The target is ATP-dependent Clp protease proteolytic subunit.

Target sequence: MFLTGEINDDVADLIVAQLFYLESVDRNKDVYLYINSPGGSVTAGLAIYDTMQYVSCDVATLCVGQAASMGAVLLAAGTSGKRLALPNARVMIHQPLGGAQGQASDMEIQVKETLRLKKRLNEILVLATRQPVEVIEKYTDRVFFLTAEEAVQYGIVHKVASHRAH

Starting minibinder sequence: GPLTPEELARRVVDAMLDFIDARAESPEAEEEARQRLYAASEEAVETLDPDDLEAAMDGLQPEFQREFEERKRRRRRRHHH

Folding the sequences together gives this model.
Amino acid sequence: MFLTGEINDDVADLIVAQLFYLESVDRNKDVYLYINSPGGSVTAGLAIYDTMQYVSCDVATLCVGQAASMGAVLLAAGTSGKRLALPNARVMIHQPLGGAQGQASDMEIQVKETLRLKKRLNEILVLATRQPVEVIEKYTDRVFFLTAEEAVQYGIVHKVASHRAH
Amino acid sequence: GPLTPEELARRVVDAMLDFIDARAESPEAEEEARQRLYAASEEAVETLDPDDLEAAMDGLQPEFQREFEERKRRRRRRHHH
């Protein structure tokens, strides 16, 4: 199952439906989510995240090309021990992008929601990597690029895969 | 007679499309559609060899994508007044 390109509501709808279908095919067989994504909608990505945690089967993740922003969060959301990156993959993490428009009261609501989502994404990364929150906040404070090997060091993935396993 | 691999896969595809529609309506509709998706999927898995189910599902991918886009357009029109 492939997540390629920008994450939006359409992509989330298709991925979520397919996760439930694949769970039914064989609950003991891993579902593989191949990720090559620059990121996108946080709320669409969280729908995918929640479904990955909800299904009874393990969801293995593999970064092919890039996993950036919400794509990196979903890469890290794979089942512990089943998160991989190919050797030339690039992982990029940063805080949610946001803007606010409208009346001052509406802008305050939008900013509060952006900060809530930022906190939630950092919590997901802390749980996945087992890094201290201070480390995660430092990396998400600005754009930060990781090689496949650096992504292993920081706990985003467990292994750099150069060959298909037997 | 028994349902063909294509007919069983069609029921799964239709259930996935119904589930996607239901997600836009309410949590209750979503849960009901999810259960119907499980039921359709379990019937296909119990009836078909895994390879036959996979091939039939692969064969329906273009139609799944086309119907997904069509249903999406219908939902967007219903929300415009």

All the structures and outcomes here come from computational predictions judged at the binding interface, not from measurements.

## M57L

With the starting design as the baseline, what does M57L do in the binder's third helix? It is predicted to destabilize the complex severely. M57 rests against the ring of target Y21, and with leucine there, the binder can no longer be placed reliably. Both side chains are hydrophobic, so methionine's longer, more flexible reach may be what matters.

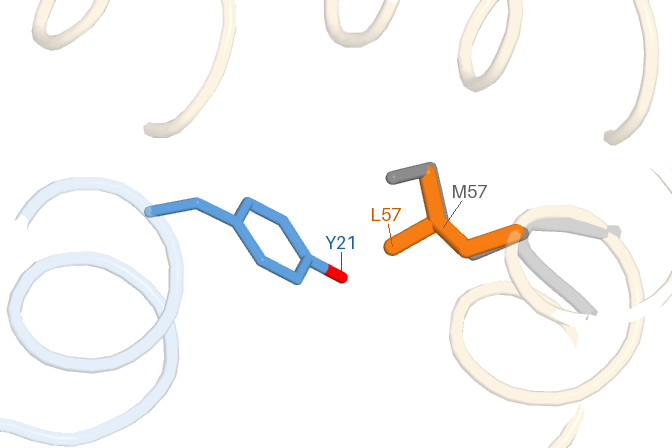
M57L overlaid on the baseline pose beside target Y21, with the old side chain gray, the new one orange and the target residue blue. Throughout, dashed lines are the polar contacts of just the one model drawn; a bond that most other predictions lack is treated as absent in the text.

## M57A

How does alanine fare at the same position? M57A is strongly disfavored by the calculation, and it too yields no dependable binding pose. A lone methyl group probably leaves a gap where methionine meets target Y21. The baseline keeps M57.

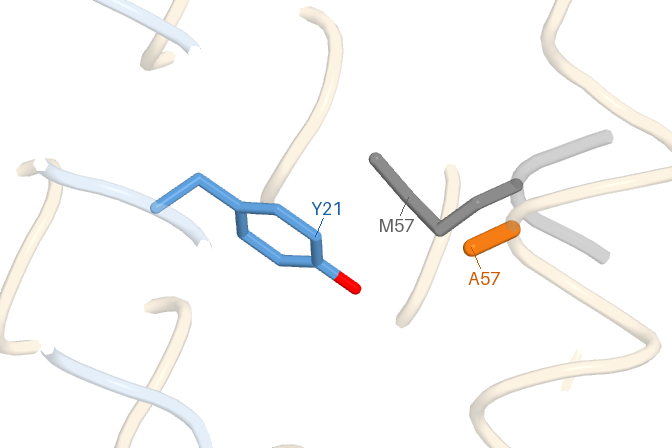
M57A shown with target Y21.

## P50E

What happens when P50E puts a glutamate near the start of helix 3? This mutant is predicted to bind more tightly. The proline has no consistent contact with the target, whereas glutamate lies against target V25 and forms a salt bridge with K29, although it also approaches the negatively charged D26.

The gain could come from the packing, the charge pair or the removal of proline's backbone constraint, and this mutant alone cannot separate them. P50E joins the baseline.

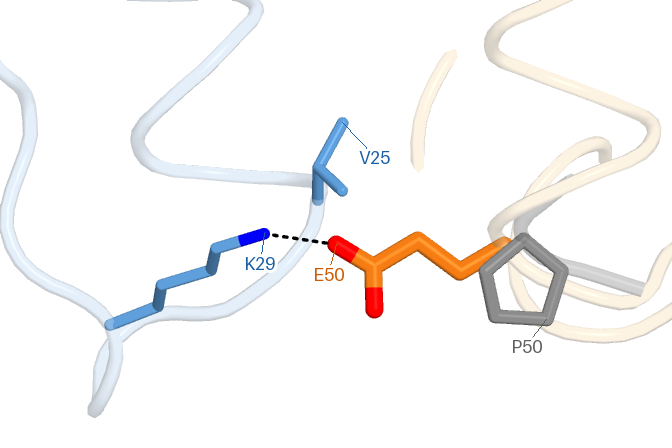
P50E shown with target V25 and K29.

## Y38I

What is the effect of Y38I, in the binder's second helix? The mutation is predicted to be very harmful. Y38 sits against target F20 and E23 and makes a hydrogen bond to E23, while isoleucine only grazes target S24. Shorter and lacking a hydroxyl, it apparently replaces neither tyrosine's packing nor its polar contact. Y38 stays.

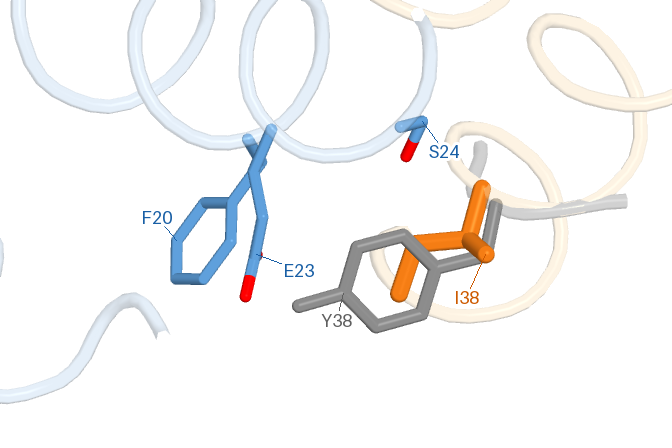
Y38I shown with target F20, E23 and S24.

## K72E

How does the complex respond to K72E, a charge reversal in helix 3? Much weaker binding is predicted. K72 lies along target D10 and forms a salt bridge with it, and the mutant has no trustworthy pose. The likely cause is that glutamate turns an attraction into a repulsion, so the baseline retains its lysine.

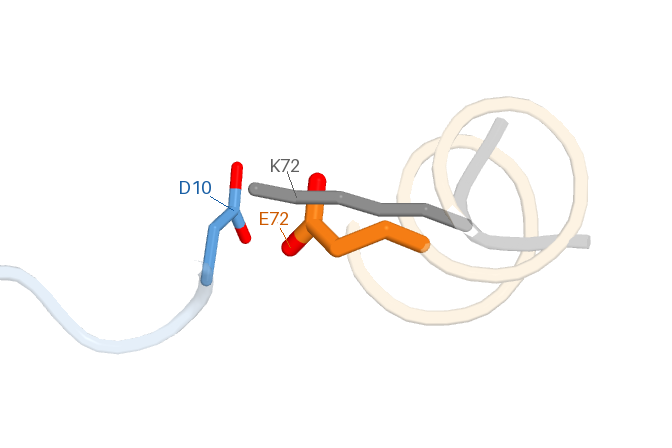
K72E shown with target D10.

## H79R

Does H79R, near the binder's C-terminus, make a difference? It is predicted to be harmless, with no real benefit either. Neither histidine nor arginine keeps up any contact with the target from this end of helix 3, which probably leaves the added charge without a partner. The mutation is not carried forward.

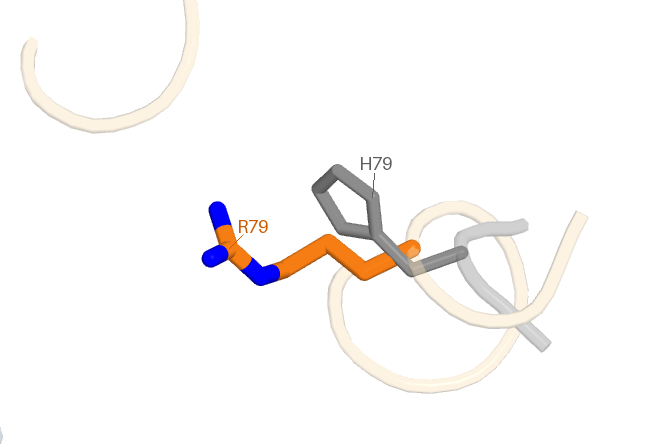
H79R, with no target residue near enough to be drawn.

## Y38L

Back in helix 2, what does Y38L do? The calculation disfavors it heavily. Like isoleucine, leucine merely brushes target S24, giving up the packing with F20 and E23 and the hydrogen bond to E23. Moving the side chain's branch point rescues nothing, which suggests that hydrophobicity alone is not enough here. The baseline is unchanged.

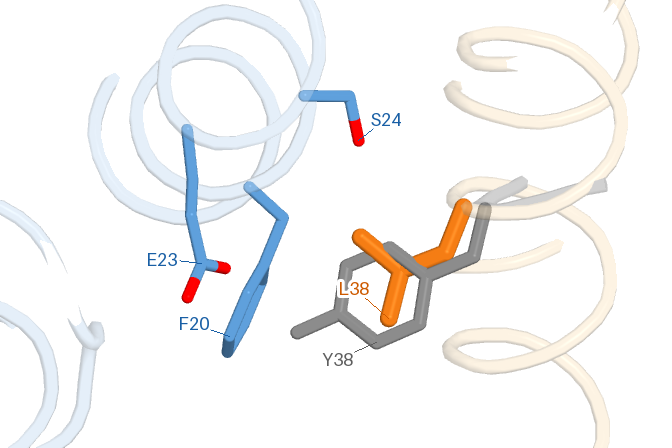
Y38L shown with target F20, E23 and S24.

## R23Y

What comes of placing an aromatic ring in helix 1 with R23Y? The mutant is predicted to bind far more weakly. R23 forms a salt bridge with target D13 and leans against V16, a pairing suited to arginine's charged tip and long hydrocarbon stem. With tyrosine, the prediction settles on no convincing arrangement, perhaps because a rigid, neutral ring cannot fill both roles. R23 is kept.

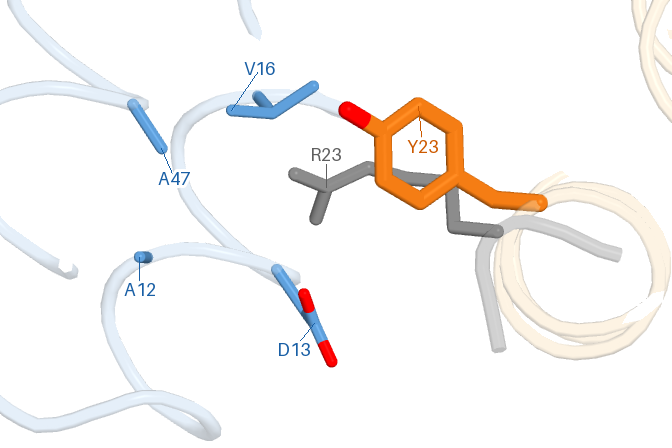
R23Y shown with target A12, D13, V16 and A47.

## S41T

What does one extra methyl group do, added to helix 2 by S41T? It is predicted to stabilize the complex. In the current baseline, S41 makes only glancing contact with target Y21 and S24. Threonine nestles against Y21, S24 and V25, and also makes a hydrogen bond to S24.

The methyl plausibly fills a small space while the branched side chain holds its hydroxyl in a useful orientation. The baseline now carries both P50E and S41T.

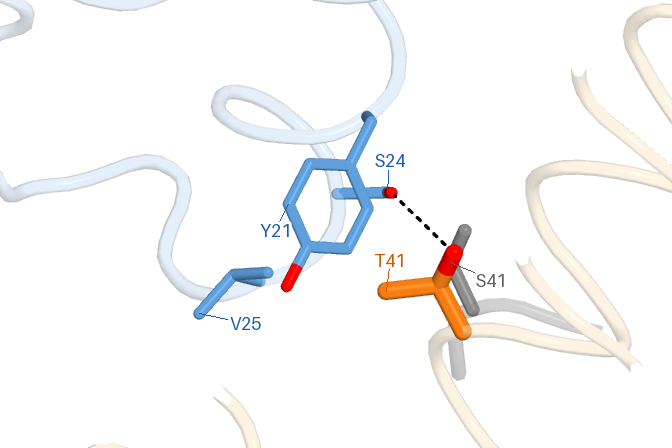
S41T shown with target Y21, S24 and V25.

## E50Y

What if E50Y exchanges the glutamate in helix 3 for tyrosine? Predicted binding is about the same. Tyrosine preserves the contact with target V25, while shedding both the salt bridge to K29 and the like-charge encounter with D26.

Those electrostatic effects may roughly cancel. The earlier gain could therefore owe more to what both residues share: they reach V25, and they replace proline. E50 remains in the baseline.

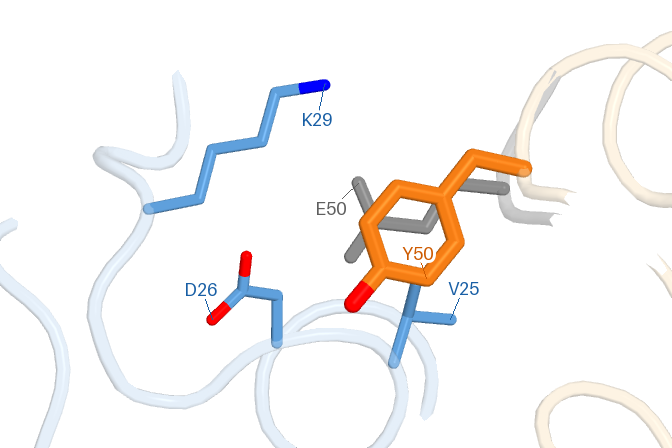
E50Y shown with target V25, D26 and K29.

## R34Y

How does R34Y play out in helix 2? It is predicted to destabilize the complex greatly. R34 lies against target F20 and Y54 and makes a hydrogen bond to Y54, whereas tyrosine retains only the F20 contact.

The losses spread along the helix. Binder Y38 loses its packing with target F20 and its hydrogen bond to E23, and binder T41 loses its hydrogen bond to target S24. Arginine may thus help seat this whole stretch, and it stays.

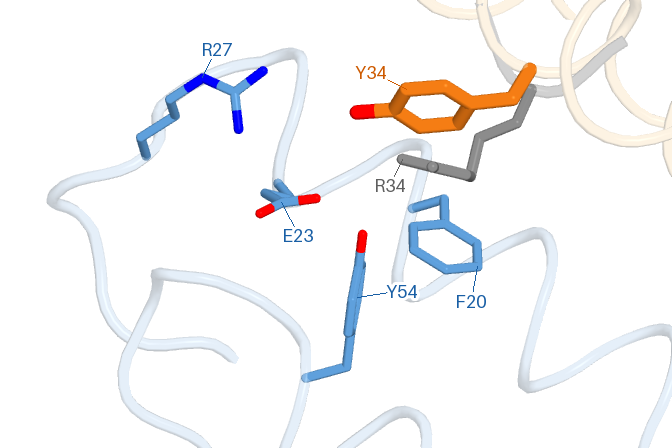
R34Y shown with target F20, E23, R27 and Y54.

## L37A

One turn farther along helix 2, what is the result of L37A? This mutation is predicted to be highly harmful. In the baseline, L37 presses against target F20, as do binder F19, R34 and Y38. With alanine, the binder's placement becomes uncertain, possibly because the shorter side chain opens a hole in that cluster. The leucine is retained.

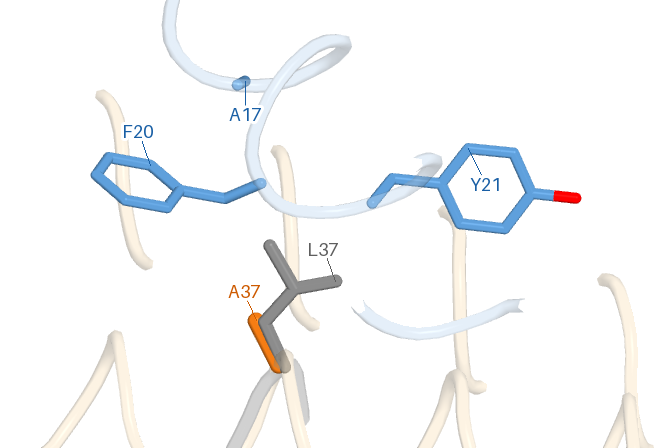
L37A overlaid on the baseline pose, with target A17, F20 and Y21.

## Y38D

How does position 38 respond to the negative charge of Y38D? The calculation disfavors it, though less severely than Y38I or Y38L. Tyrosine's packing with target F20 and S24 and its hydrogen bond to E23 give way to a hydrogen bond to S24 and a salt bridge with R27. The hydrogen bonds from binder R34 to target Y54 and from binder T41 to target S24 also disappear.

The new polar contacts seem to repay only part of the loss, and Y38 stays.

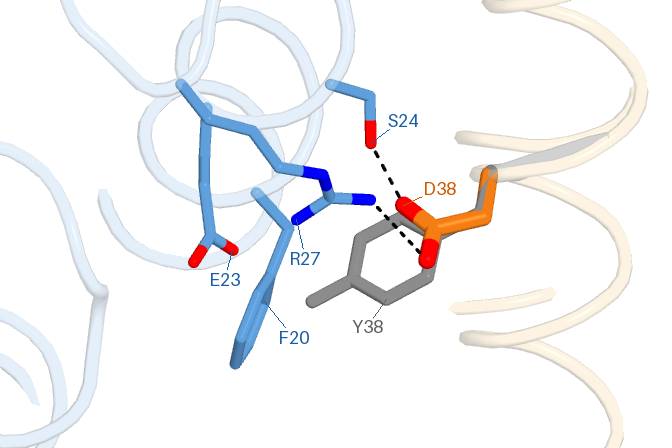
Y38D shown with target F20, E23, S24 and R27.

## Y38W

What about a larger aromatic side chain, with Y38W? This mutant is predicted to bind much more weakly. It has no reliable pose, so there are no new contacts to explain the result. Tryptophan may be too bulky for the space beside target F20 and S24, and it lacks the hydroxyl that tyrosine can offer E23. The baseline keeps its tyrosine.

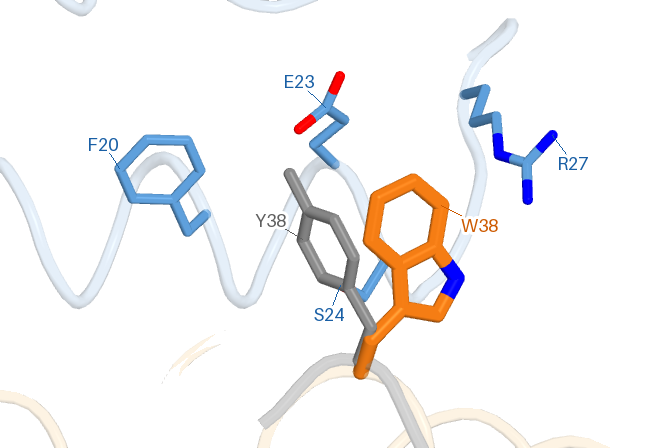
Y38W shown with target F20, E23, S24 and R27.

## V45I

Does lengthening a hydrophobic side chain in helix 2 with V45I change anything? The mutation is predicted to be essentially neutral. Valine sits against target V25, while isoleucine only skims S24 and V25. The extra carbon appears to add no useful packing, so V45 is kept.

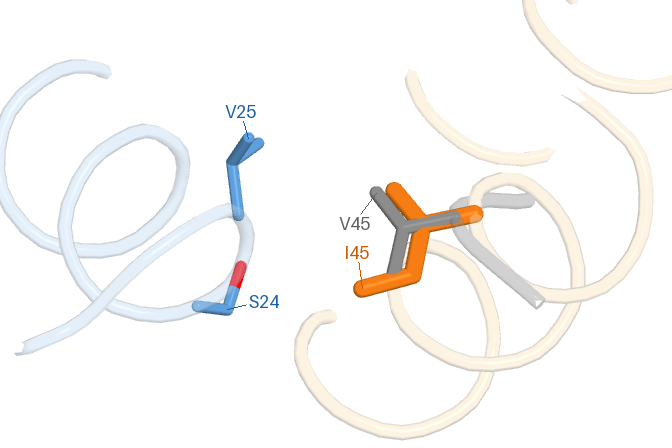
V45I shown with target S24 and V25.

## What this target wants from a binder

The best design combines S41T and P50E. It has a confidently modelled interface and is predicted to bind far more tightly than the starting design.

Final sequence: GPLTPEELARRVVDAMLDFIDARAESPEAEEEARQRLYAATEEAVETLDEDDLEAAMDGLQPEFQREFEERKRRRRRRHHH

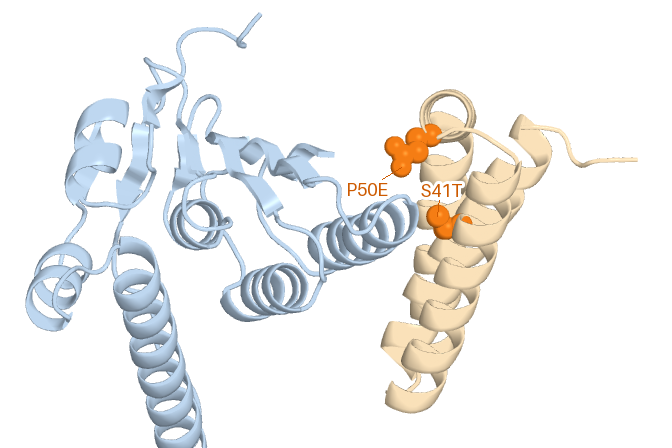
The whole final complex, with the target pale blue, the binder pale orange and the side chains from S41T and P50E as orange spheres.

The predictions favor a binder that covers the target's exposed F20 and Y21 with closely fitting side chains. Around F20, that means leucine at binder position 37, arginine at 34 to hydrogen bond with target Y54, and tyrosine at 38 to hydrogen bond with target E23. Around Y21, it means methionine at 57 and threonine at 41, which also engages target S24 and V25. At position 50, either glutamate or tyrosine reaches target V25, with similar results.

Positive side chains are favored at binder positions 23 and 72, opposite target D13 and D10. Binder V12, M16, F19, I20, L53, F64 and F68 supply further hydrophobic contact in the model, though no mutant tests them.

The calculation disfavors taking the positive charge from 23 or 72, shortening 37 or 57, and putting tyrosine at 34. It also disfavors every replacement tried for Y38, whether aliphatic, acidic or a larger aromatic. Isoleucine at 45 and arginine at 79 are tolerated but bring no predicted gain.